# Point mutations in a nanobody against a Paenibacillus SGNH hydrolase-type protein

A helical glutamate, with an aspartate beside it and an arginine nearby, marked the charged end of the site studied here. The target was an SGNH hydrolase-type esterase domain-containing protein from Paenibacillus, and the binder was a nanobody.

Target sequence: MSLSATISNLENGKHQHIVVYGTSLTEGGAWVSGLKEILDRRFPGQVKLTNSAKAAQWSGWGVEHLEERVIAFAPDAVFLEFAINDSYLPYQTSITKCGENLNALIDRLRAANKNCEILLMTMNPPVREHLEIRPLIEQYYQVYRDTARLRGLLLIDHYPVWRRMLDENPAEFDRLIPDGIHPSDEGSTTITLAEIVKTWL

Starting nanobody: DVQLQESGGGLVQAGGSLRLSCAASGSIDLLISMGWWRQAPGKEREFVARILILGKTKLADSVKGRFTISIDSAENTLALQMNRLKPEDTAVYYCFAQDVGLYWGQGTQVTVSS

Co-folded model of the target and the binder:
């Protein structure tokens, strides 16, 4: 039996509208189109997926644009991932503010639809210059883990599988995330999408 | 579970061609990639080619321009077209499929004589 209300509804023949909301890791992430394809194969004609993510944006932008980019679509499920850009030092978004913005997103989504399924995601580790400008990234990902636990939300924790690869096979990590922050189409599909399928489906 | 059935291996002269096939059956609706690895005697298993769920392909540098990977979605059959074969391509070729885990075929022998 699925722990996801969205997946259970799809199994019962209902139509579901999914919105993904986040950063460049989602706006340009091959995992989004791959997820749509998997869902279409399993649930033909039942799934709409809207990608409302925006490169270079953080949770403050997410709060500001939530109405028109997410709530207006009346989604049944929303994926959220802003931690990697909240951690970007020039955006001056403290760990506390990251948590406040994340909870504001959750509160407003629940107020608009109490049955909306909210999925929080950590993402891959940044490396090299991308880690240098995000020295506290792990604490920002921890906000997402803690919030999912405290709010009773589903979490897809991408960080450990990528961290293990970085530690044990750094050449493979570099091949799949060649610029040090954005997975290639291969990385986004074979690692990021696989973790979503494992956890959610 | 996913079951993989390989075919098409054999003996061929250098410069020749072979087409390997891999039929996938079972719980295949969650597959996110399929591909081929190979293992020559005394060597580690090495990547040959992969096709992703949306059709994008990756080939090892050693086979680019000579090998083509494709999938027949109606038959759920992966193919590897191998042209201009070299003795260095001699290996057991393994089909793989990926969902959250990995599934392997039993392998098919390709032997390229000089």
């Amino acid at each position: 039996m699925s722990l996801s209300a969205t997946i259970s509804n799809l199994e019962n023949g209902k139509h579901q509208h999914i919105v993904v909301y986040g950063t460049s890791l989602t706006e340009g992430g091959a995992w989004v189109s791959g997820l749509k394809e998997i869902l279409d194969r399993r649930f033909p004609g039942q799934v709409k997926l809207t990608n409302s993510a925006k490169a270079a944006q953080w949770s403050g932008w997410g709060v500001e644009h939530l109405e028109e980019r997410v709530i207006a679509f009346a989604p049944d499920a929303v994926f959220l991932e802003f931690a990697i850009n909240d951690s970007y030092l020039p955006y001056q978004t403290s760990i506390t503010k990251c948590g406040e913005n994340l909870n504001a997103l959750i509160d407003r989504l629940r107020a608009a639809n109490k049955n909306c399924e909210i999925l929080l995601m950590t993402m891959n580790p940044p490396v090299r210059e991308h880690l240098e400008i995000r020295p506290l990234i792990e604490q920002y990902y921890q906000v997402y883990r803690d919030t999912a636990r405290l709010r009773g939300l589903l979490l897809i924790d991408h960080y450990p599988v990528w961290r293990r690869m970085l530690d044990e096979n750094p050449a493979e990590f570099d091949r799949l995330i060649p610029d040090g922050i954005h997975p290639s189409d291969e990385g986004s599909t074979t690692i990021t999408l696989a973790e979503i399928v494992k956890t959610w489906l | 579970d996913v079951q993989l059935q390989e075919s098409g291996g054999g003996l061929v002269q250098a410069g020749g061609s072979l087409r390997l096939s891999c039929a996938a059956s079972g719980s295949i609706d969650l597959l996110i990639s399929m591909g081929w690895w190979r293992q020559a005697p005394g060597k580690e298993r090495e990547f040959v080619a992969r096709i992703l769920i949306l059709g994008k392909t990756k080939l090892a540098d050693s086979v680019k321009g000579r090998f083509t990977i494709s999938i027949d979605s109606a038959e759920n059959t992966l193919a590897l077209q191998m042209n201009r074969l070299k003795p260095e391509d001699t290996a057991v070729y393994y089909c793989f499929a990926q969902d959250v885990g990995l599934y392997w075929g039993q392998g098919t022998q390709v032997t390229v004589s000089s």

All structures and changes in binding described here were predicted, and none was measured. Numbering runs sequentially along each chain rather than by an antibody scheme. Each mutant was made from, and compared with, the best design so far, called the incumbent.

## Leucine 30 to arginine

Mutating leucine 30 to arginine in CDR1 left predicted affinity far lower. The leucine had rested against the target's Arg42 and Val197, whereas the mutant could not be placed reliably. A positive charge probably suited neither neighbour.

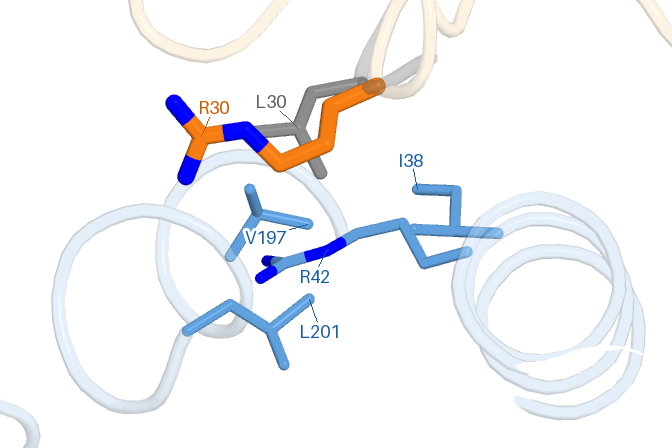
Leucine 30 (gray) to arginine (orange), overlaid on the earlier pose, with target Ile38, Arg42, Val197 and Leu201 in blue. Each close-up shows one of several predicted models, with close polar atoms joined by dashes; only those that persist from model to model count as bonds in the text.

## Isoleucine 53 to tyrosine

Predicted affinity was much lower for isoleucine 53 to tyrosine, in CDR2. The isoleucine had lain against Glu37, Ile38 and Arg41 on a target helix. The ring may have been too bulky there, although no dependable pose emerged to show it.

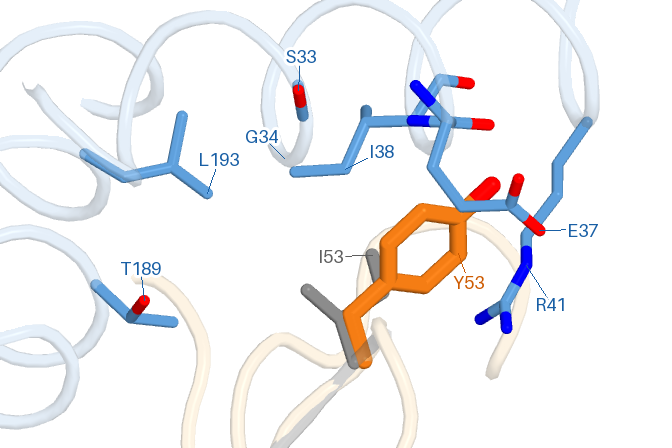
Isoleucine 53 to tyrosine, overlaid on the earlier pose near target Glu37, Ile38 and Arg41.

## Leucine 54 to valine

Shortening leucine 54 to valine in CDR2 lowered predicted affinity sharply. Leucine had spanned the target's Ser33, Gly34 and Glu37, but valine kept only the serine, suggesting that reach mattered. Elsewhere, binder Leu30 lost target Arg42, and binder Arg50 lost target Thr190.

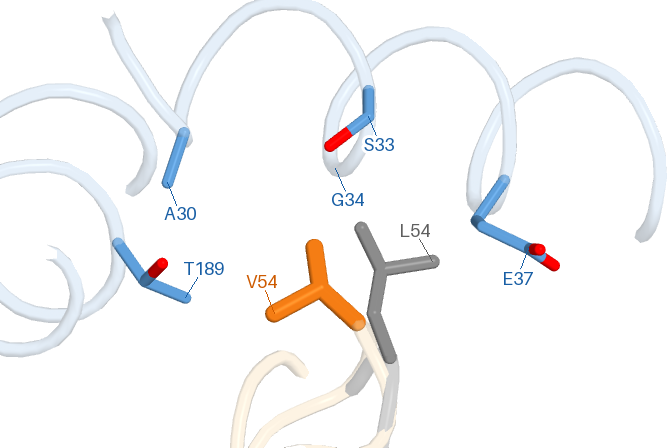
Leucine 54 to valine, beside target Ser33, Gly34 and Glu37.

## Serine 33 to threonine

The binder's serine 33 to threonine mutation, in CDR1, gave far lower predicted affinity. Both side chains only grazed target Thr190, so direct contacts offered no explanation. The added methyl may have disturbed nearby loops, since binder Leu30 and Arg50 again parted from target Arg42 and Thr190, respectively.

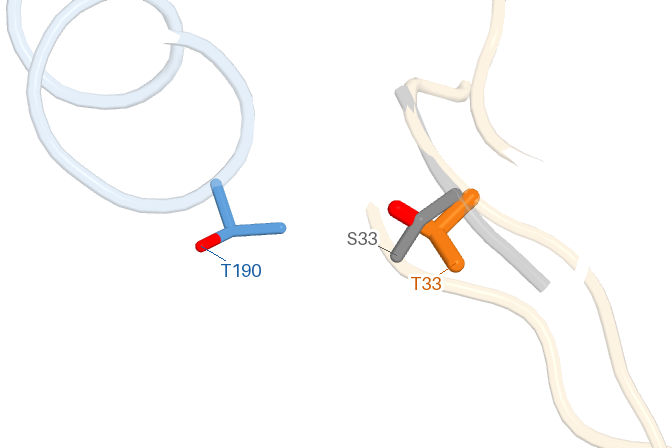
Binder serine 33 to threonine, near target Thr190.

## Leucine 31 to isoleucine

With leucine 31 changed to isoleucine in CDR1, predicted affinity was higher, and the mutant became the incumbent. Either residue merely brushed target Arg41, and the contacts did not account for the gain.

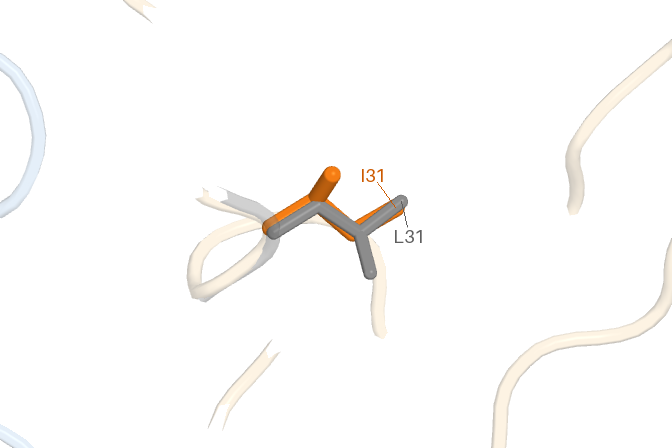
Leucine 31 to isoleucine, with no target residue close enough to be drawn.

## Isoleucine 32 to aspartate

Isoleucine 32 to aspartate, in CDR1, brought a large drop in predicted affinity. The isoleucine had nestled among the target's Ile38, Thr190, Leu193 and Ala194, and the mutant had no trustworthy pose. Burying a carboxylate in this mostly nonpolar patch would probably cost hydration with little in return.

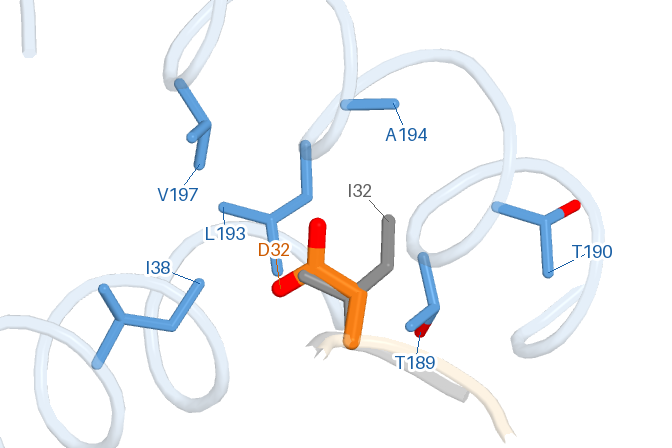
Isoleucine 32 to aspartate, overlaid on the earlier pose among target Ile38, Thr190, Leu193 and Ala194.

## Aspartate 29 to glutamate

Lengthening aspartate 29 to glutamate in CDR1 left predicted affinity essentially unchanged. Aspartate had lightly touched the target's Ile38, Arg41 and Arg42, and glutamate still skimmed the first two. Either acid apparently suited this basic edge.

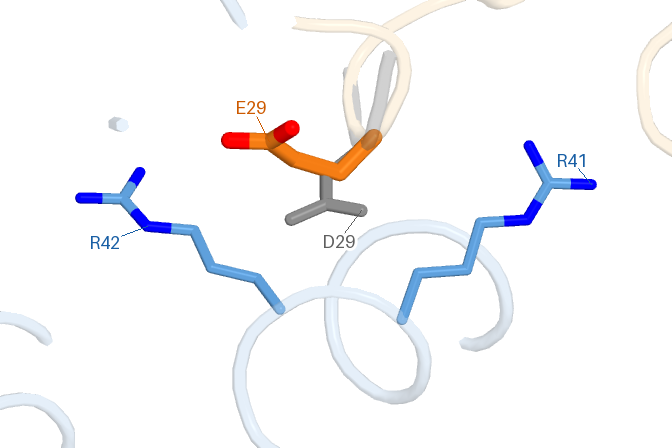
Aspartate 29 to glutamate, near target Arg41 and Arg42.

## Aspartate 29 to isoleucine

Far lower predicted affinity followed the mutation of aspartate 29 to isoleucine. The new side chain made fuller contact with target Arg41 and Arg42, while binder Arg50 lost target Thr190. Given that glutamate was tolerated, negative charge seemed more valuable here than packing.

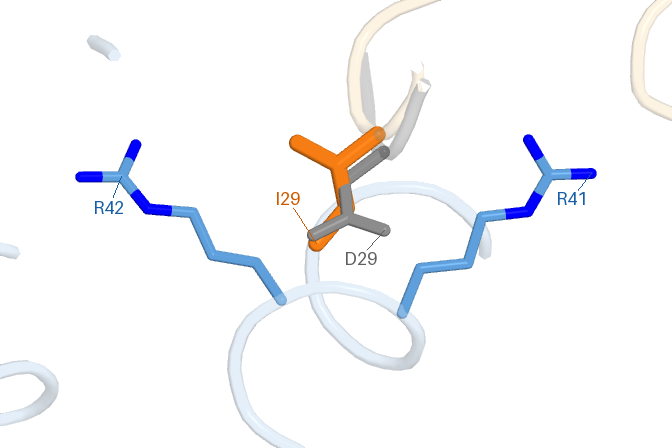
Aspartate 29 to isoleucine, beside target Arg41 and Arg42.

## Valine 100 to alanine

Trimming valine 100 to alanine in CDR3 raised predicted affinity, and the mutation joined Ile31 in the incumbent. Valine had contacted target Val197 and Lys198, whereas alanine kept only Lys198, and binder Ile32 gained target Thr189. The smaller residue may have let the nanobody settle more comfortably against the helix.

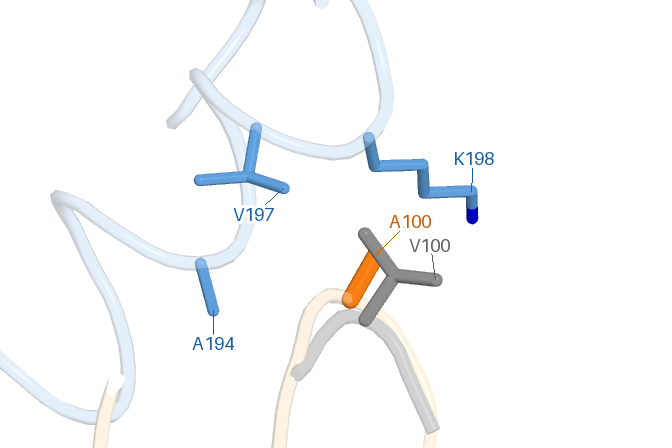
Valine 100 to alanine, with target Ala194, Val197 and Lys198.

## Leucine 30 to proline

Predicted affinity fell steeply when leucine 30 was mutated to proline. Its contact shifted from target Val197 to Ile38, while binder Ile32 lost target Ile38 and Leu193, and binder Leu52 lost target Glu186. Proline's constrained backbone plausibly reshaped CDR1.

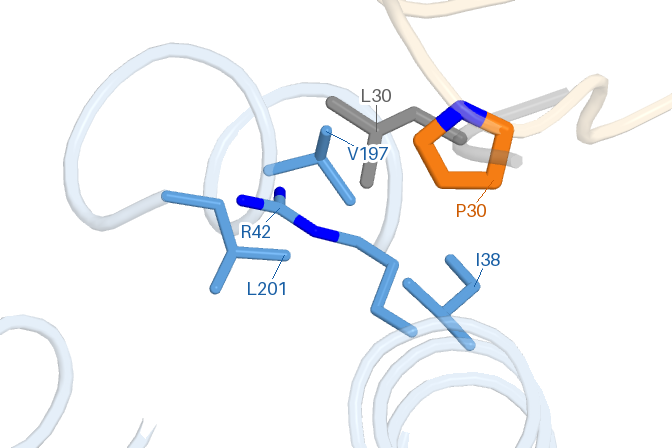
Leucine 30 to proline, with target Ile38, Arg42, Val197 and Leu201.

## Leucine 52 to aspartate

The leucine 52 to aspartate mutant, in CDR2, had lower predicted affinity. Leucine had covered the target's Asp185, Glu186 and Thr189, but aspartate scarcely reached Thr189, perhaps repelled by the two acids. Binder Ile32 and Arg50 also lost contacts, although Leu30 gained target Leu201.

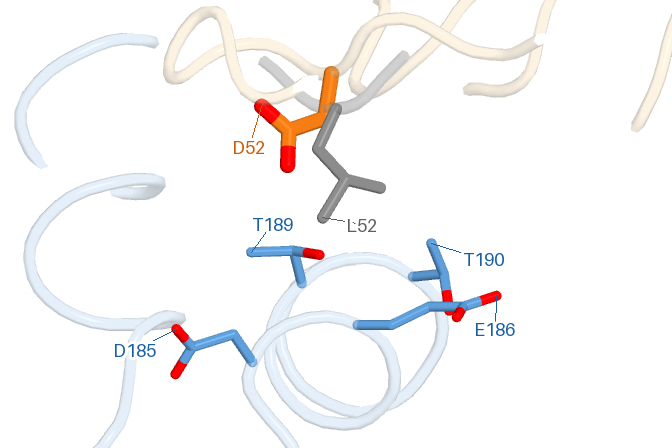
Leucine 52 to aspartate, near target Asp185, Glu186 and Thr189.

## Isoleucine 32 to leucine

Changing isoleucine 32 to leucine made no appreciable difference to predicted affinity, so isoleucine stayed. Leucine gave up target Thr189 but retained Ile38, Leu193 and Ala194, suggesting that these nonpolar contacts were the important ones.

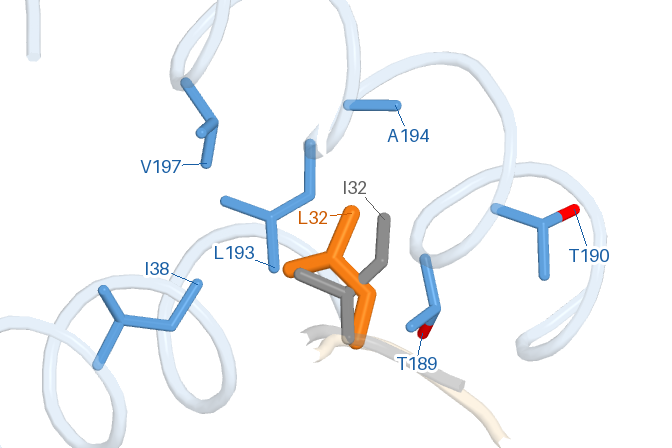
Isoleucine 32 to leucine, among target Ile38, Thr189, Leu193 and Ala194.

## Lysine 58 to arginine

Lysine 58 to arginine, in CDR2, gave higher predicted affinity and was carried forward. Lysine had simply leaned on target Glu186, whereas arginine added a salt bridge to it and lay against target Arg175. Binder Leu30 also gained target Leu201. The new ion pair probably outweighed repulsion between the arginines.

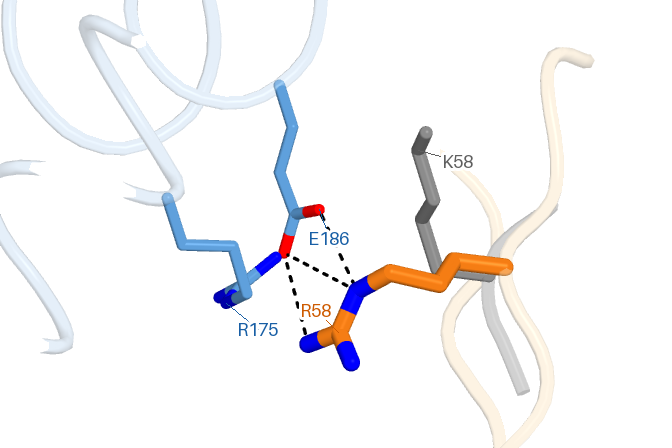
Lysine 58 to arginine, beside target Arg175 and Glu186.

## Leucine 30 to proline alongside Arg58

Repeated in the new incumbent, leucine 30 to proline made predicted affinity much lower. Proline traded target Val197 and Leu201 for Ile38, which binder Ile32 once more lost. The recurrence pointed to a local problem in CDR1.

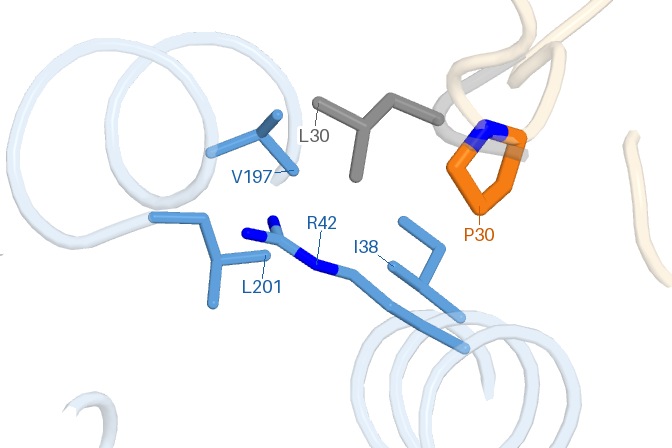
Leucine 30 to proline, near target Ile38, Val197 and Leu201.

## Arginine 58 to histidine

Predicted affinity was lower after arginine 58 was mutated to histidine. Histidine still touched target Glu186 but lost the salt bridge and the contact with target Arg175, presumably because it is shorter and mostly neutral. The bridge between binder Asp29 and target Arg42 also disappeared.

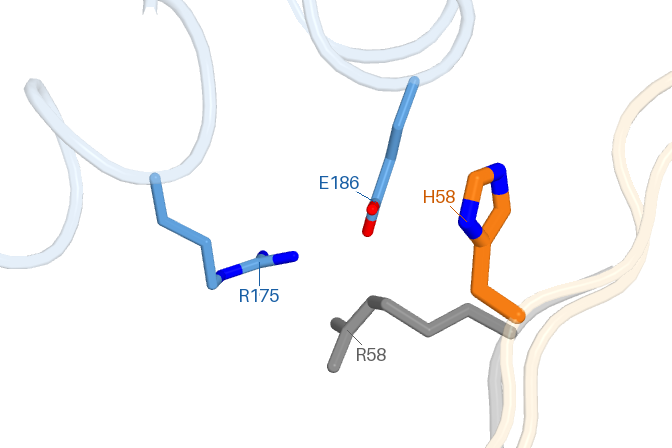
Arginine 58 to histidine, with target Arg175 and Glu186.

## Arginine 50 to tyrosine

Mutating arginine 50 to tyrosine in CDR2 greatly lowered predicted affinity. A hydrogen bond and packing replaced the salt bridge to target Glu186, and contact with target Thr190 vanished. Binder Ile32 and Arg58 also lost packing against target Thr189 and Glu186, respectively. Removing a like charge near target Arg175 apparently did not compensate.

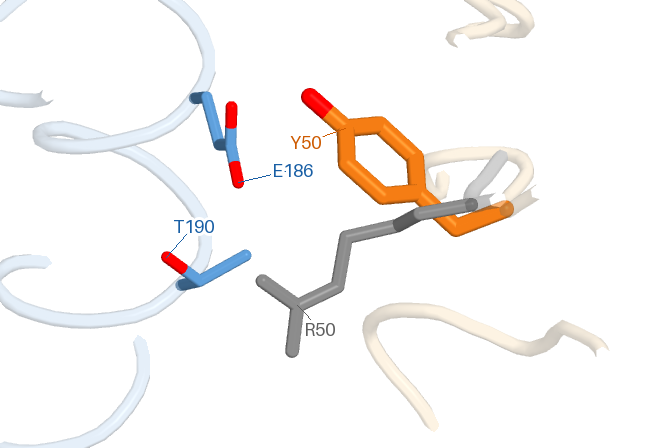
Arginine 50 to tyrosine, near target Glu186 and Thr190.

## The final design and the target's preferences

The best design combined leucine 31 to isoleucine, lysine 58 to arginine and valine 100 to alanine. Its predicted affinity was far higher than that of the starting nanobody, and its interface was modelled with confidence.

Final nanobody: DVQLQESGGGLVQAGGSLRLSCAASGSIDLIISMGWWRQAPGKEREFVARILILGKTRLADSVKGRFTISIDSAENTLALQMNRLKPEDTAVYYCFAQDAGLYWGQGTQVTVSS

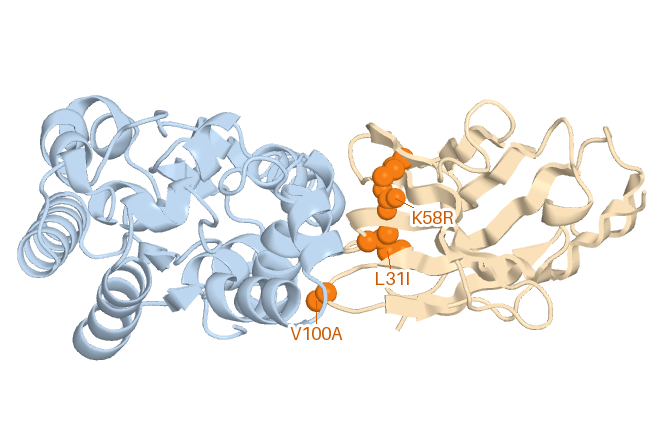
The final complex, with the target pale blue, the binder pale orange and the mutated side chains as orange spheres.

The predictions favored aliphatic side chains against the target's helices. Binder position 32 accepted isoleucine or leucine against target Ile38, Leu193 and Ala194, and position 30 preferred leucine against target Val197 and Leu201. The binder's Leu52, Ile53 and Leu54 extended this surface. Small residues were favored at binder positions 33 and 100, as was isoleucine at 31, for reasons that remained unclear.

Around this core, the predictions favored complementary charge, with binder Arg50 and Arg58 converging on target Glu186 and an acid at binder position 29 facing target Arg42. Binder Lys56 paired with target Asp185 but was never varied. They disfavored removing the charge at binder position 29, 50 or 58, or introducing arginine or proline at 30, aspartate at 32 or 52, a bulky ring at 53 or a shorter side chain at 54.